Steps in the design of a minibinder against an Opitutus FecR domain-containing protein

The target was a FecR domain-containing protein from Opitutus sp. ER46, and the sequence used may represent just one of its domains. The site comprised a group of β-strands, the loops around them and a short helical stretch. All structures were computed rather than measured, as was every judgment of whether binding rose, fell or held steady.

Target sequence: MVLTPLASHAAGGATSVRAIGFTASNDRGATDPRLAPYEAVLRRNLRFESFKYVGESSASVARGGSASLSLPGGGSVKLESDNAGNVRVQRDGNVVTVSPGRPAVFMGGPAGNGGVSGVIIMAN

Starting minibinder, 74 residues: SELLLEDGDLLVIKRKKGIFIRERFTGMVINVKNAKQALEVIKILEKQKVDFLTPSQIEKIKEVLEEAVKEEEQ

Predicted complex (target, then binder):
Amino acid sequence: MVLTPLASHAAGGATSVRAIGFTASNDRGATDPRLAPYEAVLRRNLRFESFKYVGESSASVARGGSASLSLPGGGSVKLESDNAGNVRVQRDGNVVTVSPGRPAVFMGGPAGNGGVSGVIIMAN
Amino acid sequence: SELLLEDGDLLVIKRKKGIFIRERFTGMVINVKNAKQALEVIKILEKQKVDFLTPSQIEKIKEVLEEAVKEEEQ
Repeated sequence: MVLTPLASHAAGGATSVRAIGFTASNDRGATDPRLAPYEAVLRRNLRFESFKYVGESSASVARGGSASLSLPGGGSVKLESDNAGNVRVQRDGNVVTVSPGRPAVFMGGPAGNGGVSGVIIMAN
Repeated sequence: SELLLEDGDLLVIKRKKGIFIRERFTGMVINVKNAKQALEVIKILEKQKVDFLTPSQIEKIKEVLEEAVKEEEQ
């Protein structure tokens, strides 16, 4: 039998969604080590010299279900998972979809010192 | 909601609660409370020469946001 585990076994679970808060700037200083797992996502699109960690939160969303996720720095988003594990992230009437390997980076307002604030939202 | 700009994967949307700028290919989103704050963020990103927006896209975003700022200040 050369079959891998069926997709139905993977589809029977829930999706873990994480929100990782950061600020990005060109201030002197190393990027916070707590951001090391997310540094590739940040640096792929942002050319700031340093990133500071603001916090982290998570929620679990059953397939076909919904949940609320509090964000680092305040506020929340609504999460709705389809049956394939794609998660719609809803904030202020706006919808962005995340899935494993396809995170979203939400940037908020200016963070001072010519920088920006933001949250990475990713599904596992 | 009001679509201010659509350029391929780049969307700029004005809603009651703020401004939403989305680049669908990269998954980058700017979600801020008003057009003035959106313009501030775009100028910061321009200065940093970020890769997910081209110079042409930045100029188009600025144009629609500058008009939106004038409307907000009335």

In the starting model, the binder's fourth strand ran alongside target V105 to M107, joined to it by backbone hydrogen bonds. The binder's helix lay across target F48 and the glycine-rich stretch around P110, while its second and third strands met target G93 to V96. Each step mutated the reference, meaning the best design so far, and was compared with it. Mutations always refer to the binder.

1. In this binder, E40R/L45F was predicted to reduce binding sharply. Both positions lay in the helix. Arginine rested on target P110 as glutamate had, despite the reversed charge. L45 had fitted against target F48 and M107, whereas phenylalanine kept M107, left F48 and reached V116. Binder Q37 also came away from target G109 and P110. The larger ring may have disturbed the seating of the helix, but the two mutations could not be judged separately, and neither was kept.

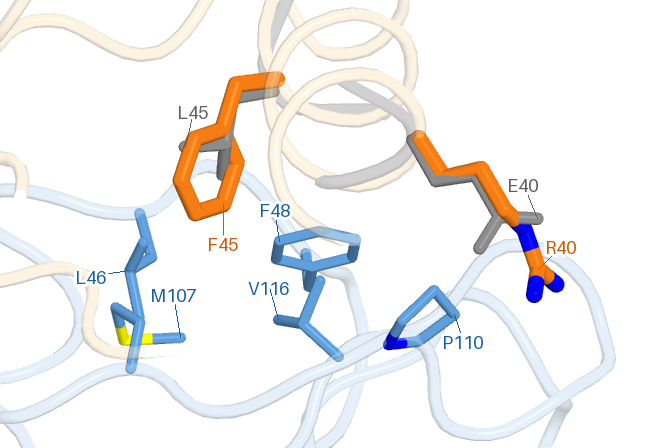
L45F and E40R near target F48, M107, P110 and V116, with old side chains in gray, new ones in orange and target residues in blue. Throughout, dashed lines are the polar contacts of just the one model drawn; the text goes by what most predictions agree on, which may be fewer bonds.

2. Put simply, R24I was expected to leave the binder holding the target about as tightly as before. The arginine, in a loop, had made no lasting contact with the target, and isoleucine only grazed target R102. A side chain so little engaged presumably had little to lose by exchanging charge for hydrophobicity. The reference was unchanged.

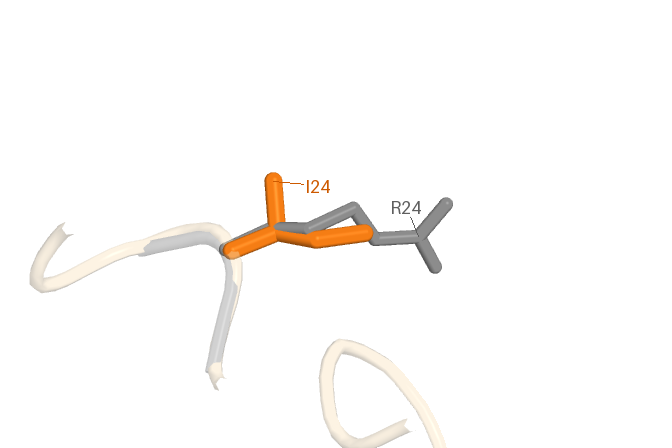
R24I, with no target residue close enough to be drawn.

3. The modeled complex suggested that T26S/Q48G loosened binding relative to the reference. At loop position 26, serine merely brushed target N45, as threonine had. In the helix, Q48 had hydrogen-bonded to target N26 and lain against target F48, and glycine gave up both interactions. Glycine also tends to destabilize helices, so lost packing and a less stable helix were plausible causes, although T26S could have contributed. The pair was discarded.

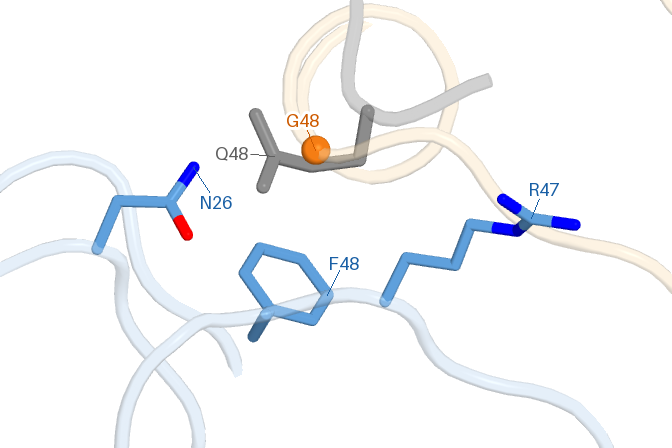
Q48G beside target N26, R47 and F48.

4. F20I/K49F was computed to bind far worse than the reference. F20, on the third strand, had covered target N94 and V96, but the smaller isoleucine reached only N94, and binder R15 lost its hold on that same asparagine. At loop position 49, phenylalanine stayed as marginal to target R47 as lysine had been. Poorer coverage of V96 offered one explanation, but the effect could not be assigned to either mutation, and both were dropped.

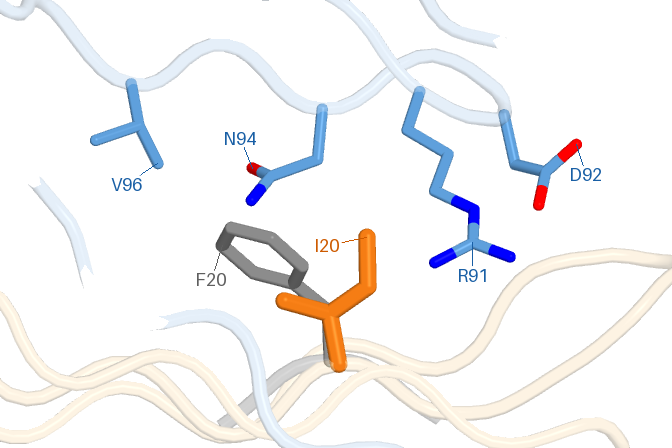
F20I with target R91, D92, N94 and V96.

5. For this binder, V29A/L45V brought a large predicted fall in binding. On the fourth strand, alanine preserved the backbone hydrogen bonds to target V105 and M107 and still touched F106, but it no longer reached V96. In the helix, valine at position 45 retained target M107 and lost F48. Shortening both side chains probably left the hydrophobic interface underfilled, even with the strands still paired. The reference stood.

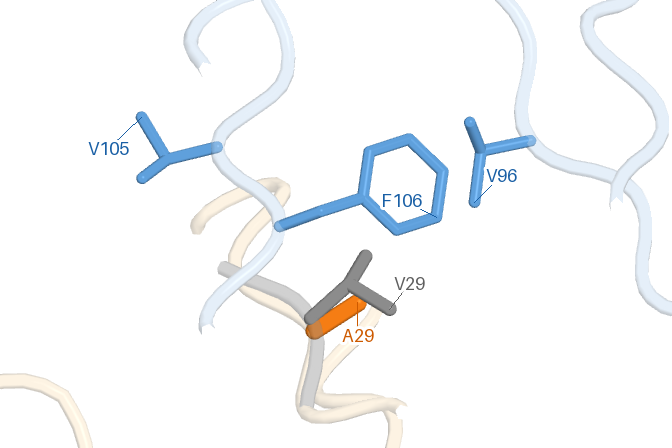
V29A facing target V96, V105 and F106.

6. K49L was predicted to make the binder stick much less tightly. The loop lysine had scarcely met target R47, yet the leucine variant could not be placed on the target with confidence. The old contacts did not account for so large an effect. Both hydrophobic replacements tried here, leucine alone and phenylalanine in step 4, belonged to poor variants, hinting that this position preferred a polar residue. K49 was retained.

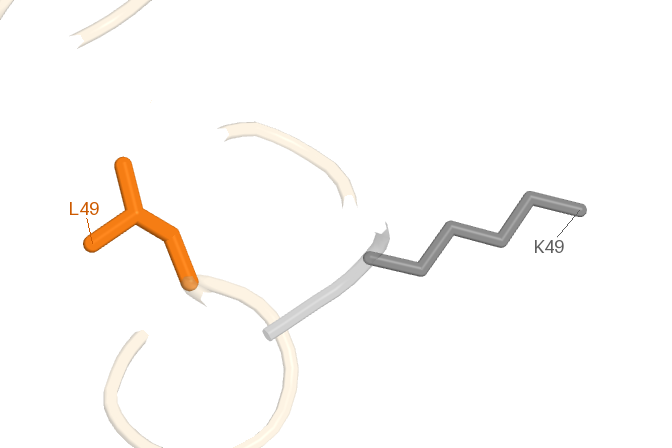
K49L, with the variant laid onto the earlier design's pose and no target residue near enough to be drawn.

7. Modeling indicated that V29D/Q48N greatly loosened binding compared with the reference. Asparagine at helix position 48 reproduced the glutamine's contacts with target N26 and F48. Aspartate at strand position 29, however, lost the packing on target V96 and F106 and the backbone bond to V105, and binder F20 and R22 also withdrew from V96. Placing a carboxylate against a hydrophobic patch is costly because it must shed water, which made V29D the likelier cause, though it was not tested alone. Neither mutation was adopted.

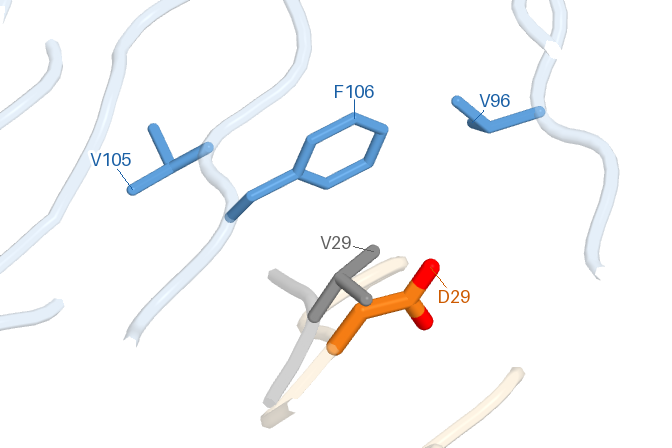
V29D against target V96, V105 and F106.

8. Against the reference, N31E came out better in predicted binding. Asparagine, on the fourth strand, had engaged the target only through backbone pairing with M107. Glutamate kept that pairing and added a salt bridge to target R91 and a hydrogen bond to target N94. The gain most likely came from setting a negative charge within reach of the arginine. This variant became the reference.

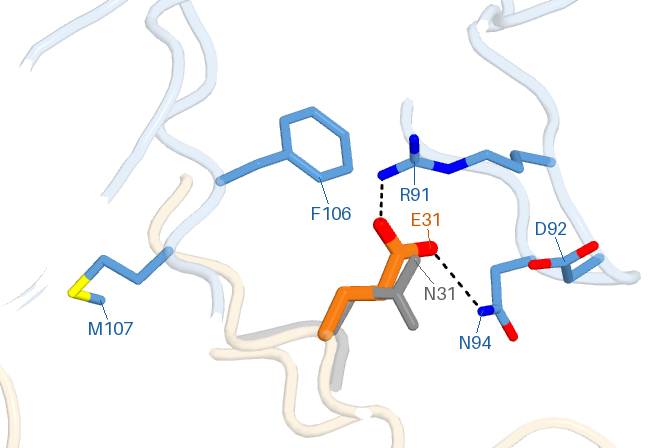
N31E among target R91, D92, N94, F106 and M107.

9. In the new reference, E31D did not appreciably alter predicted binding. The shorter aspartate still formed the salt bridge with target R91 and the backbone bond with M107, but missed N94. This suggested that the charge pair mattered more than the additional hydrogen bond or the exact length of the side chain. E31 stayed.

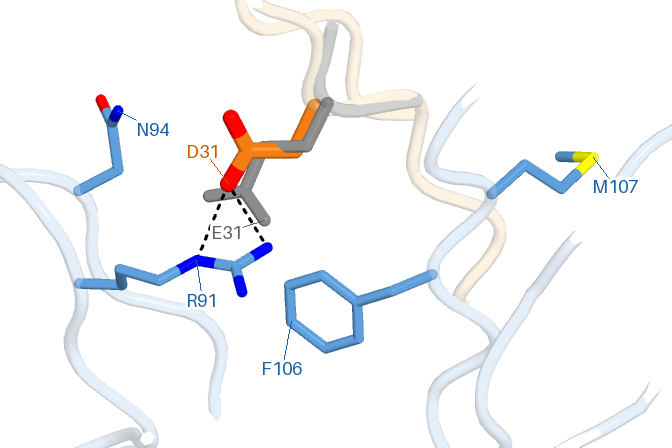
E31D with target R91, N94, F106 and M107.

10. In plain terms, I30N was expected to make the binder hold on far less tightly. I30, in the middle of the fourth strand, had packed against target M107, and with asparagine the model found no reliable binding arrangement. A β-branched hydrophobic residue suits both a strand and a methionine neighbor, so the small polar amide may have harmed the binder's own structure as well as the contact. The mutation was rejected.

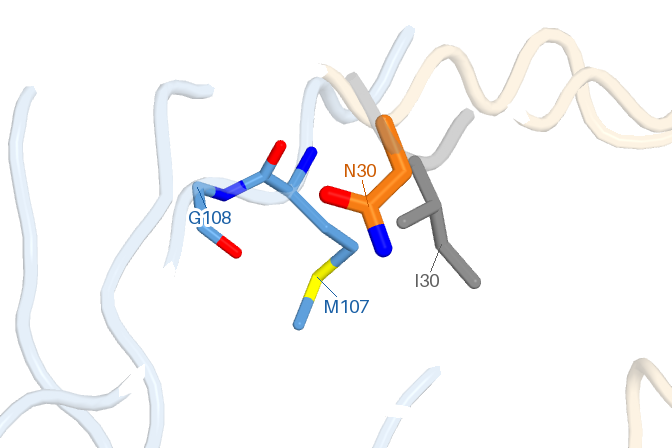
I30N next to target M107 and G108.

11. The calculations suggested that R22I/I44Y loosened binding severely relative to the reference. R22, on the third strand, had hydrogen-bonded to the backbone of target V95 and leaned on V96. I44, in the helix, had nestled among target F48, P110, G114, G115 and V116. The variant's position on the target was too uncertain for new contacts to be read. Isoleucine cannot make the arginine's side-chain hydrogen bond, and tyrosine may have been too large for the hollow, so either could have been responsible. Both were left behind.

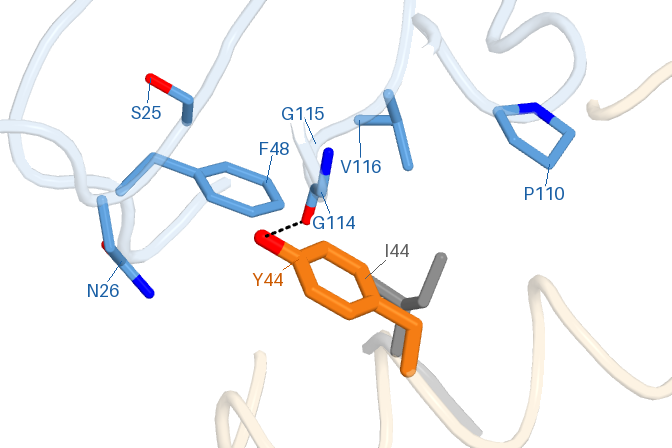
I44Y amid target N26, F48, P110, G114, G115 and V116.

12. L45F, now on its own, was computed to bind worse than the reference. This time the phenylalanine kept the leucine's contacts with target F48 and M107 and added V116, but binder F52 lost its packing on M107. The ring seemed to gain surface at a neighbor's expense. Together with the valine variant of step 5, this was consistent with a space best matched by leucine, which was kept.

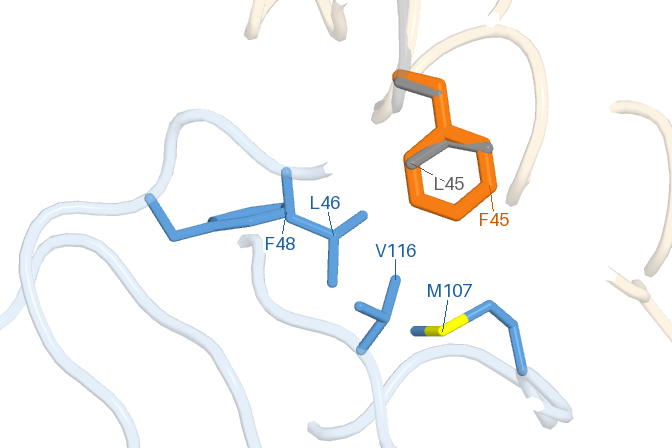
L45F with target L46, F48, M107 and V116.

13. In this binder, R15Y/D51N was predicted to boost binding. On the second strand, tyrosine gave up the arginine's hydrogen bonds to target G93 and N94 and lay against D92 instead. At loop position 51, the aspartate's salt bridge with target R47 was replaced by a hydrogen bond from asparagine to the backbone of target R44. Binder E31 also lost its bond to N94. These exchanges did not clearly explain the improvement, and neither mutation was isolated. Both were carried into the new reference.

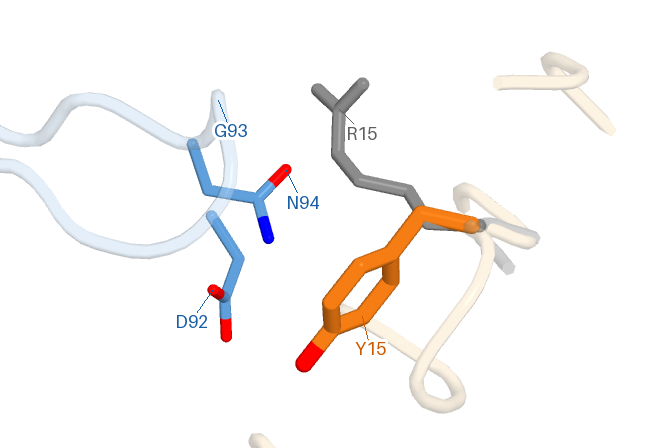
R15Y beside target D92, G93 and N94.

14. Put simply, F25E/G27N was expected to make the binder stick more tightly. In the loop, F25 had only skimmed target R102, whereas E25 formed a hydrogen bond to it that involved the backbone, rather than a salt bridge. On the fourth strand, G27 had offered only backbone pairing with target V105. Asparagine preserved this, hydrogen-bonded to the backbone of target T97 and P103, and packed on A104. The pair probably secured this end of the paired strands, though their separate shares were unknown. The variant became the reference.

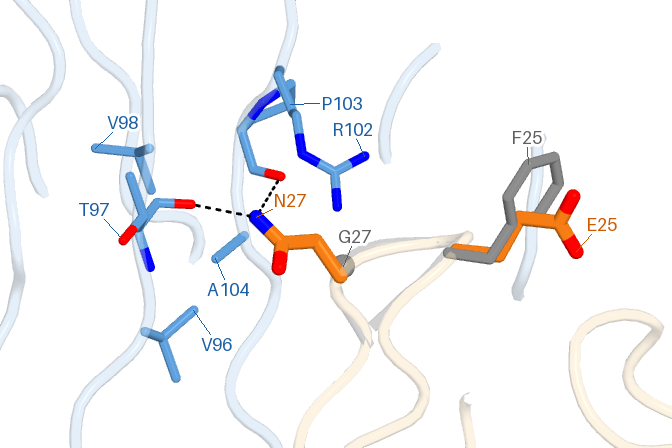
G27N and F25E near target V96, T97, V98, R102, P103 and A104.

15. The modeled complex pointed to much looser binding for V29L/L45W than for the reference. Leucine at strand position 29 maintained the backbone pairing and the contact with target F106 but lost V96, as did binder F20. Tryptophan at helix position 45 touched target M107 but no longer F48. New contacts from binder residues 48, 49 and 51 to target R47 evidently did not compensate. Enlarging this pair fared badly, as shrinking it had, which suggested that shape counted for more than hydrophobic bulk. Neither mutation was retained.

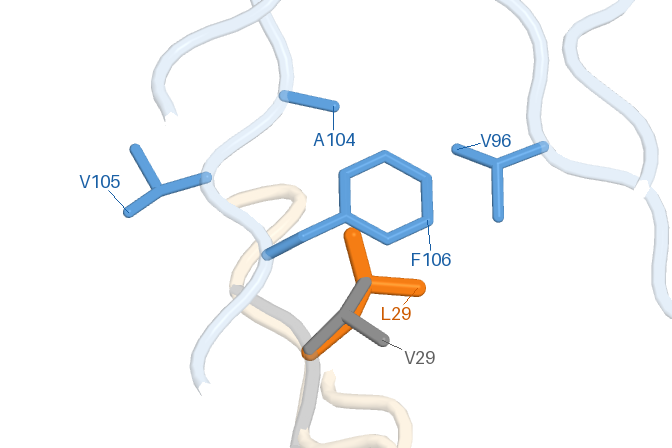
V29L facing target V96, A104, V105 and F106.

16. Q48A and the reference were roughly equivalent in predicted binding. Alanine lost the glutamine's hydrogen bond to target N26 but still packed on target F48, and binder N51 picked up contacts with target N45 and R47. The hydrogen bond therefore appeared dispensable. Unlike the glycine of step 3, alanine favors a helix and still reached F48, which may explain the difference, although that earlier variant also carried T26S. The reference kept Q48.

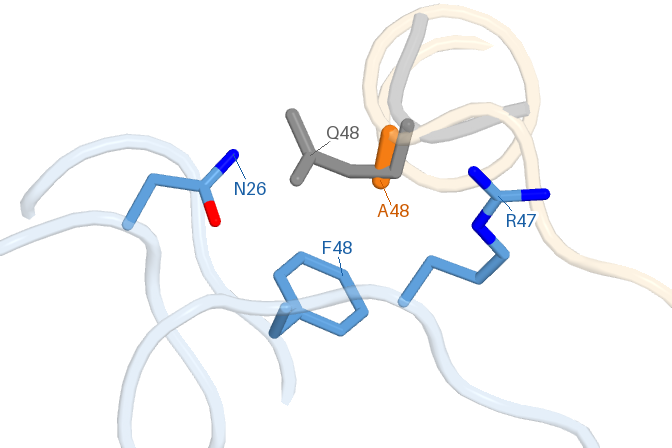
Q48A beside target N26, R47 and F48.

The best design overall was that of step 14, carrying R15Y/F25E/G27N/N31E/D51N. It was predicted to bind far better than the starting design, and its interface was modeled with confidence.

Final sequence: SELLLEDGDLLVIKYKKGIFIRERETNMVIEVKNAKQALEVIKILEKQKVNFLTPSQIEKIKEVLEEAVKEEEQ

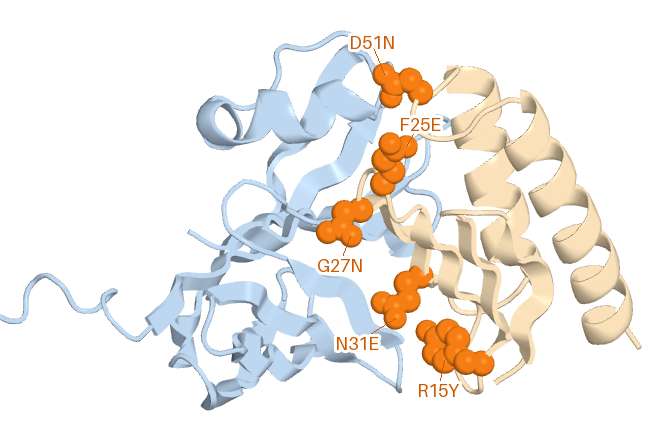
The whole final complex, with the target in pale blue, the binder in pale orange and the side chains that differ from the start as orange spheres.

For this target, the predictions favored a binder strand paired with target V105 to M107 and flanked by closely fitted hydrophobic side chains. Binder M28, I30, L45 and F52 gathered around target M107, V29 and F20 covered target V96, and I44 filled the hollow between target F48 and P110. The evidence from single mutations supported isoleucine at position 30 and leucine at 45. The case for V29, F20 and I44, and for the backbone-binding R22, rested on paired mutations.

Around this core, the predictions favored an acidic residue at binder position 31, either glutamate or aspartate, opposite target R91. They also favored N27 with E25, where the amide of N27 could reach exposed target backbone, and Y15 with N51, each supported only as a pair. Position 24 tolerated isoleucine and position 48 alanine. Best avoided, by the same predictions, were polar or charged residues at 29 and 30, resizing of 29 or 45, a bulky ring at 44, glycine at 48 and hydrophobic replacements for K49.